Researcher: This site poses a mixed chemical problem: exposed nonpolar side chains lie among acidic and basic ones, so an antibody must cover the greasy patches without stranding a charge. The target is a thiamine-binding protein domain-containing protein.

Target sequence: MPIAELTVVPLGTKETSLSKYVADCHQILKEQDKVEYQLTPMGTVLEGDLEDIFAITQKMHEVPFENGALRVTTSLKIDDRRDKKGSMKQKLDSVESKLK

Starting antibody Fv: VH: QVQLLESGGKLVKPGGSLRLSCAASGFTFSDHLMIWIRQAPGKGLEWISYIHPDGFLKIYADSLMGRFTISRDNAKNSLYLQMNSLRTEDTAVYYCARAVYFIDDDVGIIHYTDHWGQGTLVTVSS VL: DIVMTQSPLSLPVTPGEPASISCRSSQSLLGLRDVNYLEWYLQKPGQSPQLLIYLASRRFSGVPDRFSGSGSGTDFTLKISRVEAEDAGVYYCMQASSEHITFGGGTKVEIK

Predicted starting complex, target first:
Amino acid sequence: MPIAELTVVPLGTKETSLSKYVADCHQILKEQDKVEYQLTPMGTVLEGDLEDIFAITQKMHEVPFENGALRVTTSLKIDDRRDKKGSMKQKLDSVESKLK
Amino acid sequence: QVQLLESGGKLVKPGGSLRLSCAASGFTFSDHLMIWIRQAPGKGLEWISYIHPDGFLKIYADSLMGRFTISRDNAKNSLYLQMNSLRTEDTAVYYCARAVYFIDDDVGIIHYTDHWGQGTLVTVSS
Amino acid sequence: DIVMTQSPLSLPVTPGEPASISCRSSQSLLGLRDVNYLEWYLQKPGQSPQLLIYLASRRFSGVPDRFSGSGSGTDFTLKISRVEAEDAGVYYCMQASSEHITFGGGTKVEIK
Repeated sequence: MPIAELTVVPLGTKETSLSKYVADCHQILKEQDKVEYQLTPMGTVLEGDLEDIFAITQKMHEVPFENGALRVTTSLKIDDRRDKKGSMKQKLDSVESKLK
Repeated sequence: QVQLLESGGKLVKPGGSLRLSCAASGFTFSDHLMIWIRQAPGKGLEWISYIHPDGFLKIYADSLMGRFTISRDNAKNSLYLQMNSLRTEDTAVYYCARAVYFIDDDVGIIHYTDHWGQGTLVTVSS
Repeated sequence: DIVMTQSPLSLPVTPGEPASISCRSSQSLLGLRDVNYLEWYLQKPGQSPQLLIYLASRRFSGVPDRFSGSGSGTDFTLKISRVEAEDAGVYYCMQASSEHITFGGGTKVEIK
């Protein structure tokens, strides 16, 4: 299961308007159940299928524009390990394999 | 060796302004999230703000929103804290610190704060 | 913000004896892949804090093996197996599992 770190940063906006962009992005994350997420100092950590990560990233990237920004820098770093599953399901599968 | 050196702390009257600096050396400054933390005399540690490596994303503690501004100049390996509308409760030693992050096979993303500067004393008093 | 509560506030210890410090969070620090971004620091008298433990249980480089961290979710413990004189100071836990970083109130370890 892919894991990613996402930051979405509007450029050229007032610092006080940043809190609204953050709140709207958090609302998008709360209103879906395809991607697990965690807000950290290093960025928003996402876990889910790669297609779903890209879809939520695109939605979050648009939020600052919808709120009047004219320039957005978005960074997405994906760790996609396919030699071992990386999720709650992977944790359960790993326990089963060790019992064999 | 990693070094962080804060400067600019001094005595200031309430309502005044002060700019703190943190000079970094011994590492690639532009790769790191940087943090300001303060400690009032005889008290514990309080996080103030952090700034992402590229300087664009900045997050502040709620109690300080609007009065303090974090910034960095990656060409000068320097971190800054602009403090305005200072109050007596802002009296503290101010530390800068760096965070690291990297990818790990098991956890995915590891981050921690590994180095602190010596601190600089800001006194806000009439 | 996540409130971090340490106990005890003060811990007098005879050299060579063990010490144990508790840190509890108001919300679970358990994140994706069961990661707890919880760190322990020591601030010796007159010095800045120094990192001892990260990810709740991993010792930072150069930290003696008498220091160990454990716990998950809301309850975390720092243990010193045999306290030495240079271990005196104030110990802080810190969480970075959310956007806002918060510290525990500190535990003063005194050598008797």

Modeller: Every structure and binding outcome here is a computed prediction, not a measurement. Numbering is sequential along each chain. Antibody residues carry HC or LC, for heavy or light chain; all others are the target's. The baseline is the best design so far.

Researcher: HC F56 rests against V9 and L11, and LC A96 against P41. Do HC F56I and LC A96Y improve complementarity?

Modeller: Yes, predicted binding improves, and this variant becomes the baseline. Both positions keep their partners, while HC L57 reaches V9 and HC I109 gains A4 and K77. Isoleucine may fit the aliphatic patch better, but neither substitution is isolated.

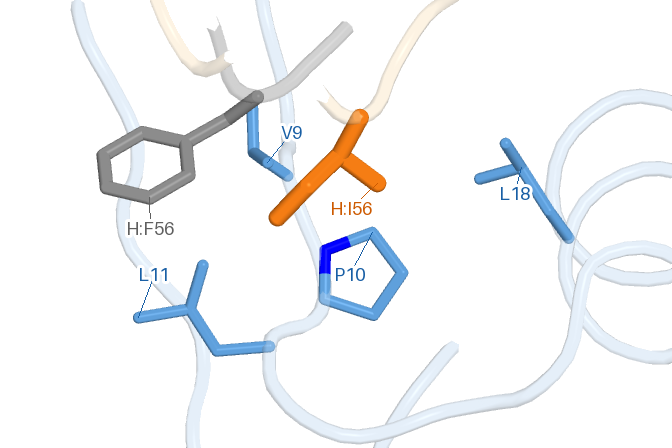
HC F56I beside target V9 and L11, with the old side chain gray, the new one orange and target residues blue. These views use one predicted model apiece and draw its polar contacts as dashes; a bond that most other predictions lack is treated as absent in the text.

Researcher: LC G31 grazes Q38, and LC Y96 sits on P41. With LC G31S and LC Y96F, does the antibody hold on as well?

Modeller: No, its predicted hold weakens. The phenylalanine adds M42, but LC Y37 loses T40. Losing either glycine's flexibility or tyrosine's hydroxyl could be responsible.

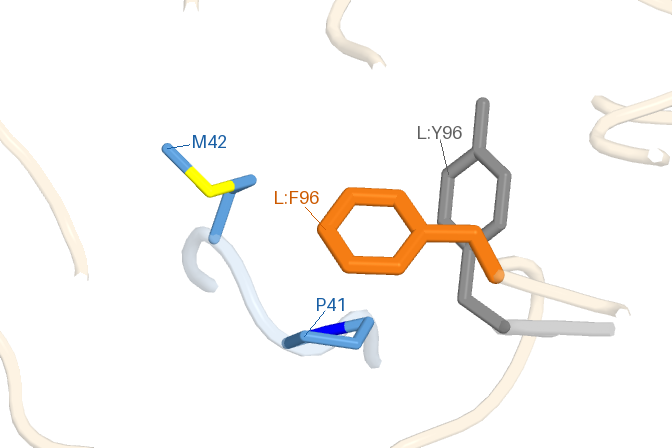
LC Y96F with target P41 and M42.

Researcher: HC Y50 lies against P41, and HC K58 brushes E15. Is the variant with HC Y50F and HC K58Y stronger or weaker?

Modeller: Weaker, by prediction. The phenylalanine keeps P41, but the new tyrosine finds no steady partner. The pose shifts and HC I56 loses L11; either substitution might cause that.

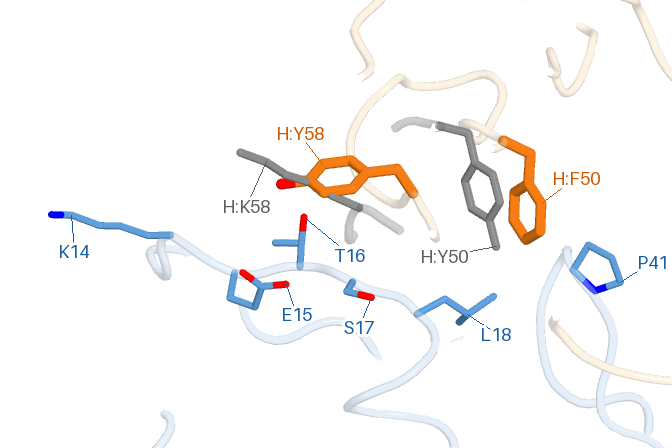
HC Y50F and HC K58Y with target P41 and E15.

Researcher: HC I109 contacts A4, E5, K77 and D79; LC L32 contacts E36, Y37, V45 and L46. Do HC I109T and LC L32Y improve the fit?

Modeller: No, modelled binding worsens. In a shifted pose, the threonine touches only V45, and the tyrosine trades Y37 and L46 for Q38 and E47. Shrinking one nonpolar anchor while enlarging another probably unsettles the interface.

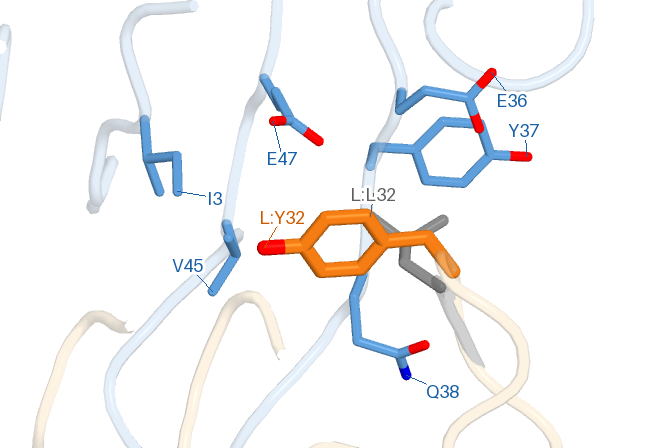
LC L32Y with target E36, Q38, V45 and E47, the old binder overlaid on the new pose.

Researcher: Does HC Y50D, replacing that ring against P41, hold on as well?

Modeller: No, it is expected to hold less well. The aspartate hardly reaches P41, and the pose moves. A carboxylate beside nonpolar proline probably sheds water without compensation.

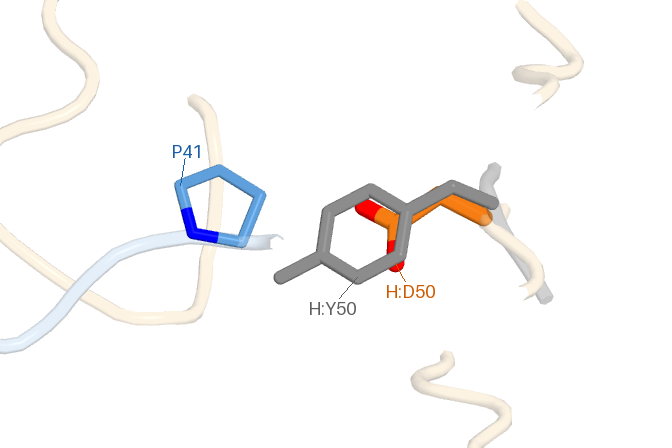
HC Y50D with target P41.

Researcher: LC L32 still covers E36, Y37, V45 and L46. Is LC L32V stronger or weaker?

Modeller: Neither; it is predicted to be about on par, so leucine stays. Valine loses L46 but picks up I3 and E47, suggesting that a smaller aliphatic residue also suits this spot.

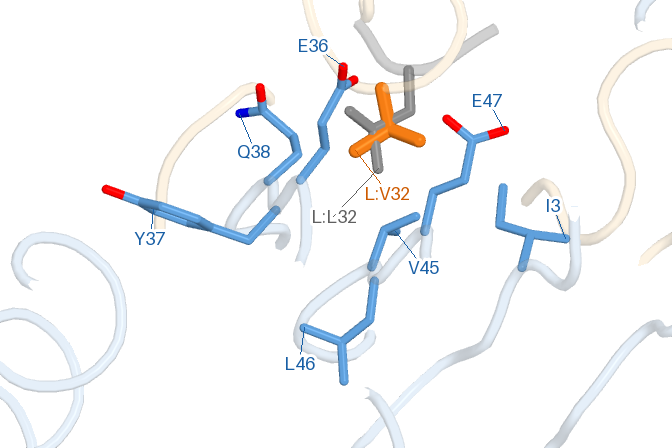
LC L32V with target I3, E36, Y37, V45, L46 and E47.

Researcher: HC Y101 leans on K77, while LC H100 has no steady target contact. Do HC Y101R and LC H100R improve complementarity?

Modeller: Yes, computed binding improves, and both enter the baseline. HC R101 still touches K77 and forms a salt bridge with E5, plausibly the source of the gain. LC R100 has no lasting partner, though an indirect role is possible: LC E99 now hydrogen-bonds to H26.

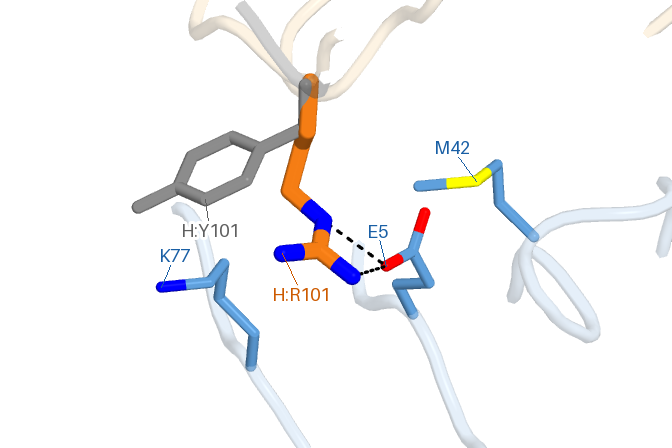
HC Y101R with target E5, M42 and K77.

Researcher: HC D54 touches V9. LC R33 hydrogen-bonds to the M1 backbone, lies on I3 and salt-bridges E47. Does the hold survive HC D54V with LC R33V?

Modeller: No, the predicted hold is far weaker. HC V54 keeps V9, but LC V33 only skims I3 and E47. Losing arginine's two polar links is the likelier cause, although the substitutions come together.

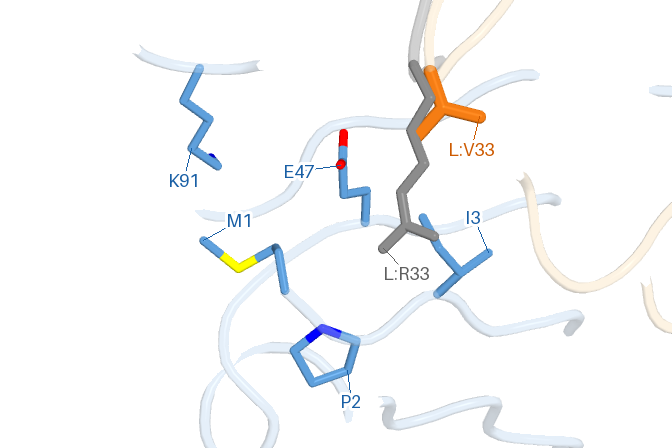
LC R33V with target M1, I3 and E47.

Researcher: LC S57 makes no lasting target contact. Is LC S57D stronger or weaker?

Modeller: Neither, in the prediction, so serine remains. The aspartate also finds no partner, and losing the bond from LC E99 to H26 seems to cost little.

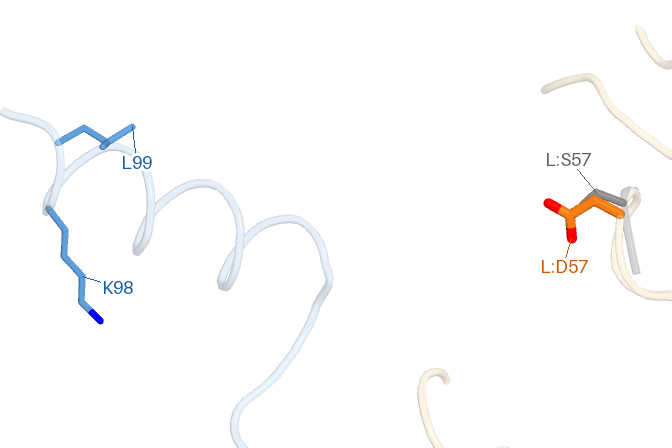
LC S57D with target K98 and L99.

Researcher: LC Y96 sits on P41. Does LC Y96A, restoring the starting residue, improve the fit?

Modeller: Yes, predicted binding improves, making this the baseline. Alanine still touches P41, and LC L32 regains a backbone hydrogen bond to Q38, though some polar contacts elsewhere disappear. The smaller side chain may let the light chain settle better. This also hints that HC F56I drove the first gain.

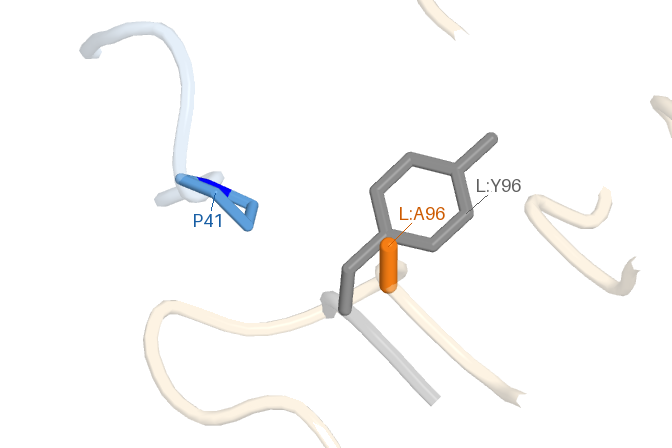
LC Y96A with target P41.

Researcher: HC L57 rests on V9, and HC I103 grazes K77 and D79. With HC L57E and HC I103Q, is the hold as good?

Modeller: No, the modelled hold weakens. Glutamine hydrogen-bonds to D79, but glutamate puts a charge against nonpolar V9, which may outweigh it. HC I109 also loses A4.

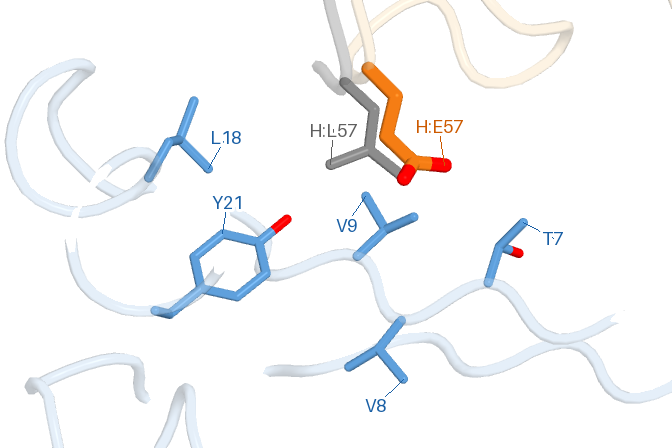
HC L57E with target T7, V9 and L18.

Researcher: HC Y50 contacts P41, while LC S98 brushes L39, T40 and P41. Is HC Y50S with LC S98H stronger or weaker?

Modeller: About level by prediction, so neither is kept. The serine loses P41, and the histidine remains peripheral. Unless histidine compensates, the ring looks dispensable, which points to charge as the trouble with HC Y50D.

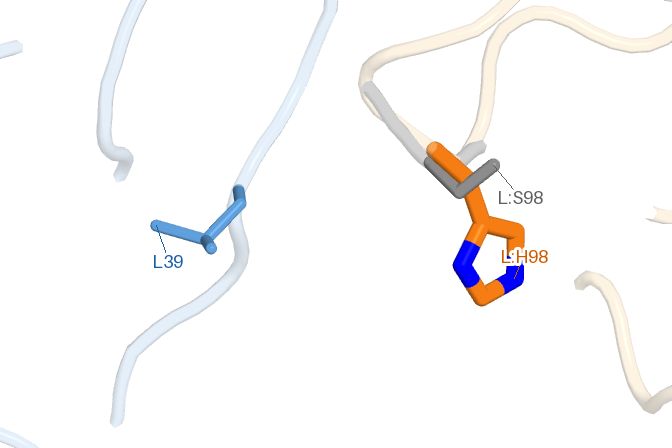
LC S98H with target L39.

Researcher: HC I56 covers V9 and L11, and HC G108 lightly meets I3 and D79. Do HC I56M and HC G108K improve complementarity?

Modeller: No, computed binding is much worse. Methionine swaps V9 for T73, lysine has no steady partner, and HC I109 loses A4. Replacing glycine may distort that loop.

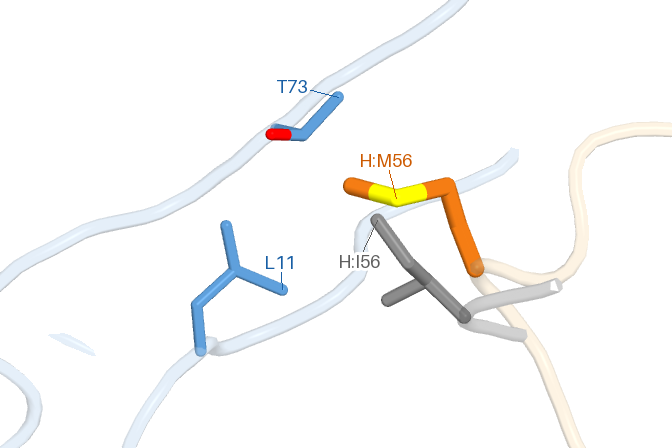
HC I56M with target L11 and T73, the old binder overlaid on the new pose.

Researcher: HC D54 touches V9. Does HC D54F hold on as well?

Modeller: Yes, about as well in the prediction, and the baseline stands. The ring lies on T73 instead, and HC D106 gains a salt bridge to K84. This position seems tolerant, strengthening the case against LC R33V.

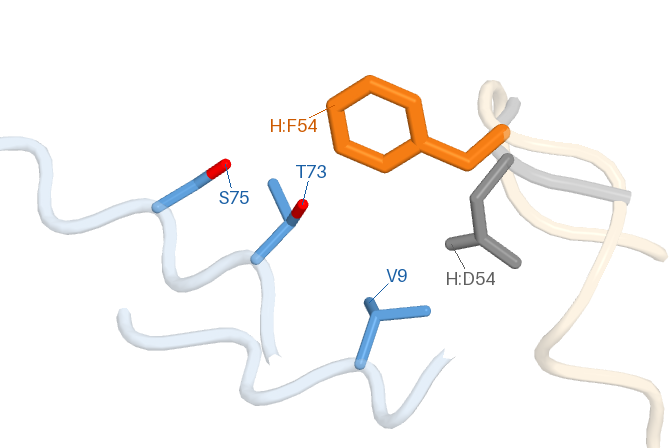
HC D54F with target V9, T73 and S75.

Researcher: LC L32 now contacts E36, Y37, Q38, V45 and L46. Is LC L32R stronger or weaker?

Modeller: Predicted weaker. Arginine keeps the backbone bond to Q38 and salt-bridges E47, but loses packing on Y37, Q38 and L46. The charge pair apparently cannot replace a compact aliphatic fit.

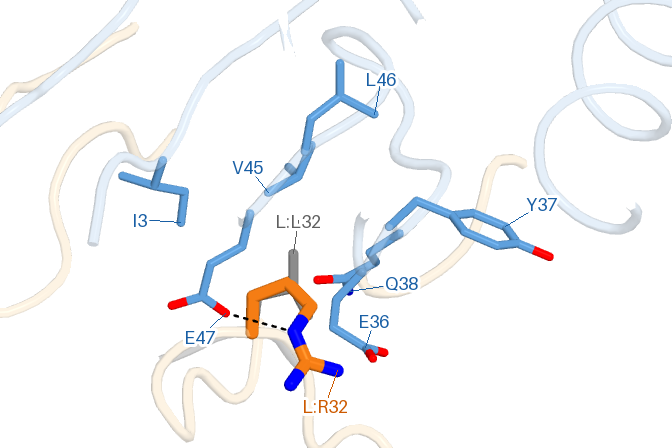
LC L32R with target E36, Q38, V45 and E47.

Researcher: HC I103 skims K77 and D79, while HC I109 spans A4, E5, K77 and D79. Do HC I103L and HC I109V improve the fit?

Modeller: No, expected binding falls sharply. Leucine settles on K77, I78 and D79, but valine retains none of isoleucine's partners and touches V45, as threonine does there. Isoleucine's reach probably matters, though neither shortening is tested alone.

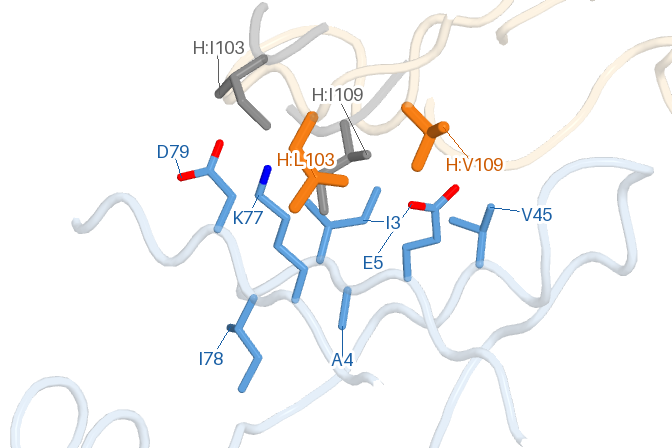
HC I103L and HC I109V with target A4, E5, V45, K77 and D79.

Researcher: HC I56 lies on V9 and L11. Does HC I56M alone hold on as well?

Modeller: No, its predicted hold is weaker. Methionine again trades V9 for T73, and the pose shifts, leaving HC R101 near the like charge of K77. Compact, branched isoleucine seems to fit better. The larger drop in the paired variant suggests HC G108K adds its own penalty.

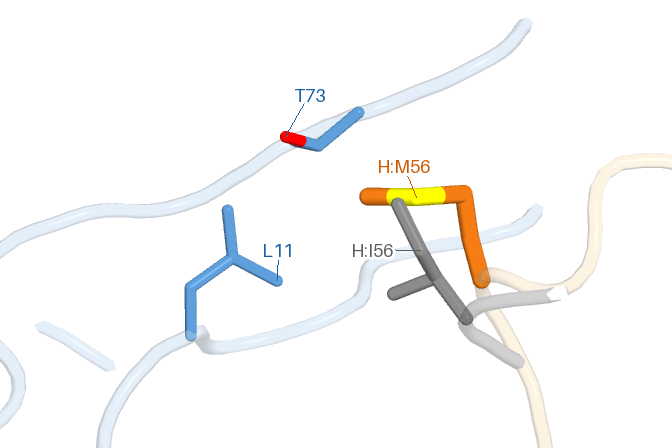
HC I56M with target L11 and T73, the old binder superimposed on the new pose.

Researcher: Which design comes out best overall?

Modeller: The one carrying HC F56I, HC Y101R and LC H100R. It is predicted to bind far better than the start, with a confidently modelled interface.

Final sequence: VH: QVQLLESGGKLVKPGGSLRLSCAASGFTFSDHLMIWIRQAPGKGLEWISYIHPDGILKIYADSLMGRFTISRDNAKNSLYLQMNSLRTEDTAVYYCARAVRFIDDDVGIIHYTDHWGQGTLVTVSS VL: DIVMTQSPLSLPVTPGEPASISCRSSQSLLGLRDVNYLEWYLQKPGQSPQLLIYLASRRFSGVPDRFSGSGSGTDFTLKISRVEAEDAGVYYCMQASSERITFGGGTKVEIK

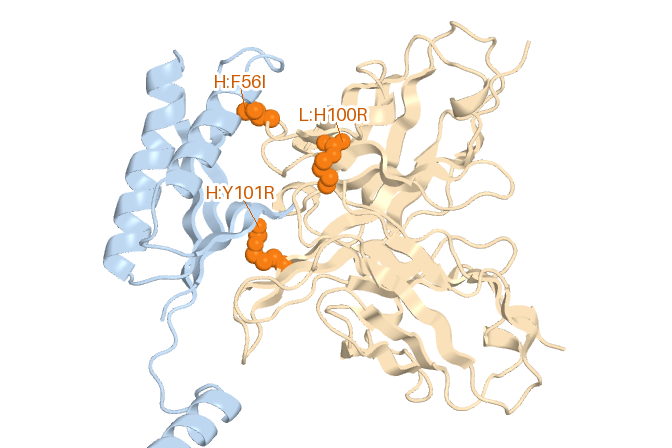
The final complex, with the target pale blue, the binder pale orange and side chains differing from the start as orange spheres.

Researcher: What does this target want from a binder?

Modeller: The predictions favor aliphatic side chains of the right size: HC I56 and HC L57 at the V9 and L11 patch, HC I109 across A4, E5, K77 and D79, and leucine or valine at LC 32 against Y37 and V45. P41 and M42 are enclosed by HC L33, HC H52 and neighbors, with small alanine preferred to tyrosine at LC 96. Arginines appear useful where they meet glutamates, HC R101 with E5 and LC R33 with E47, although that evidence comes from paired substitutions.

The predictions disfavor aspartate at HC 50, methionine at HC 56 and arginine at LC 32. Less certainly, they argue against glutamate at HC 57, shortening HC I109 or replacing HC G108 with lysine. A new salt bridge or hydrogen bond seems a poor trade when it costs nonpolar packing.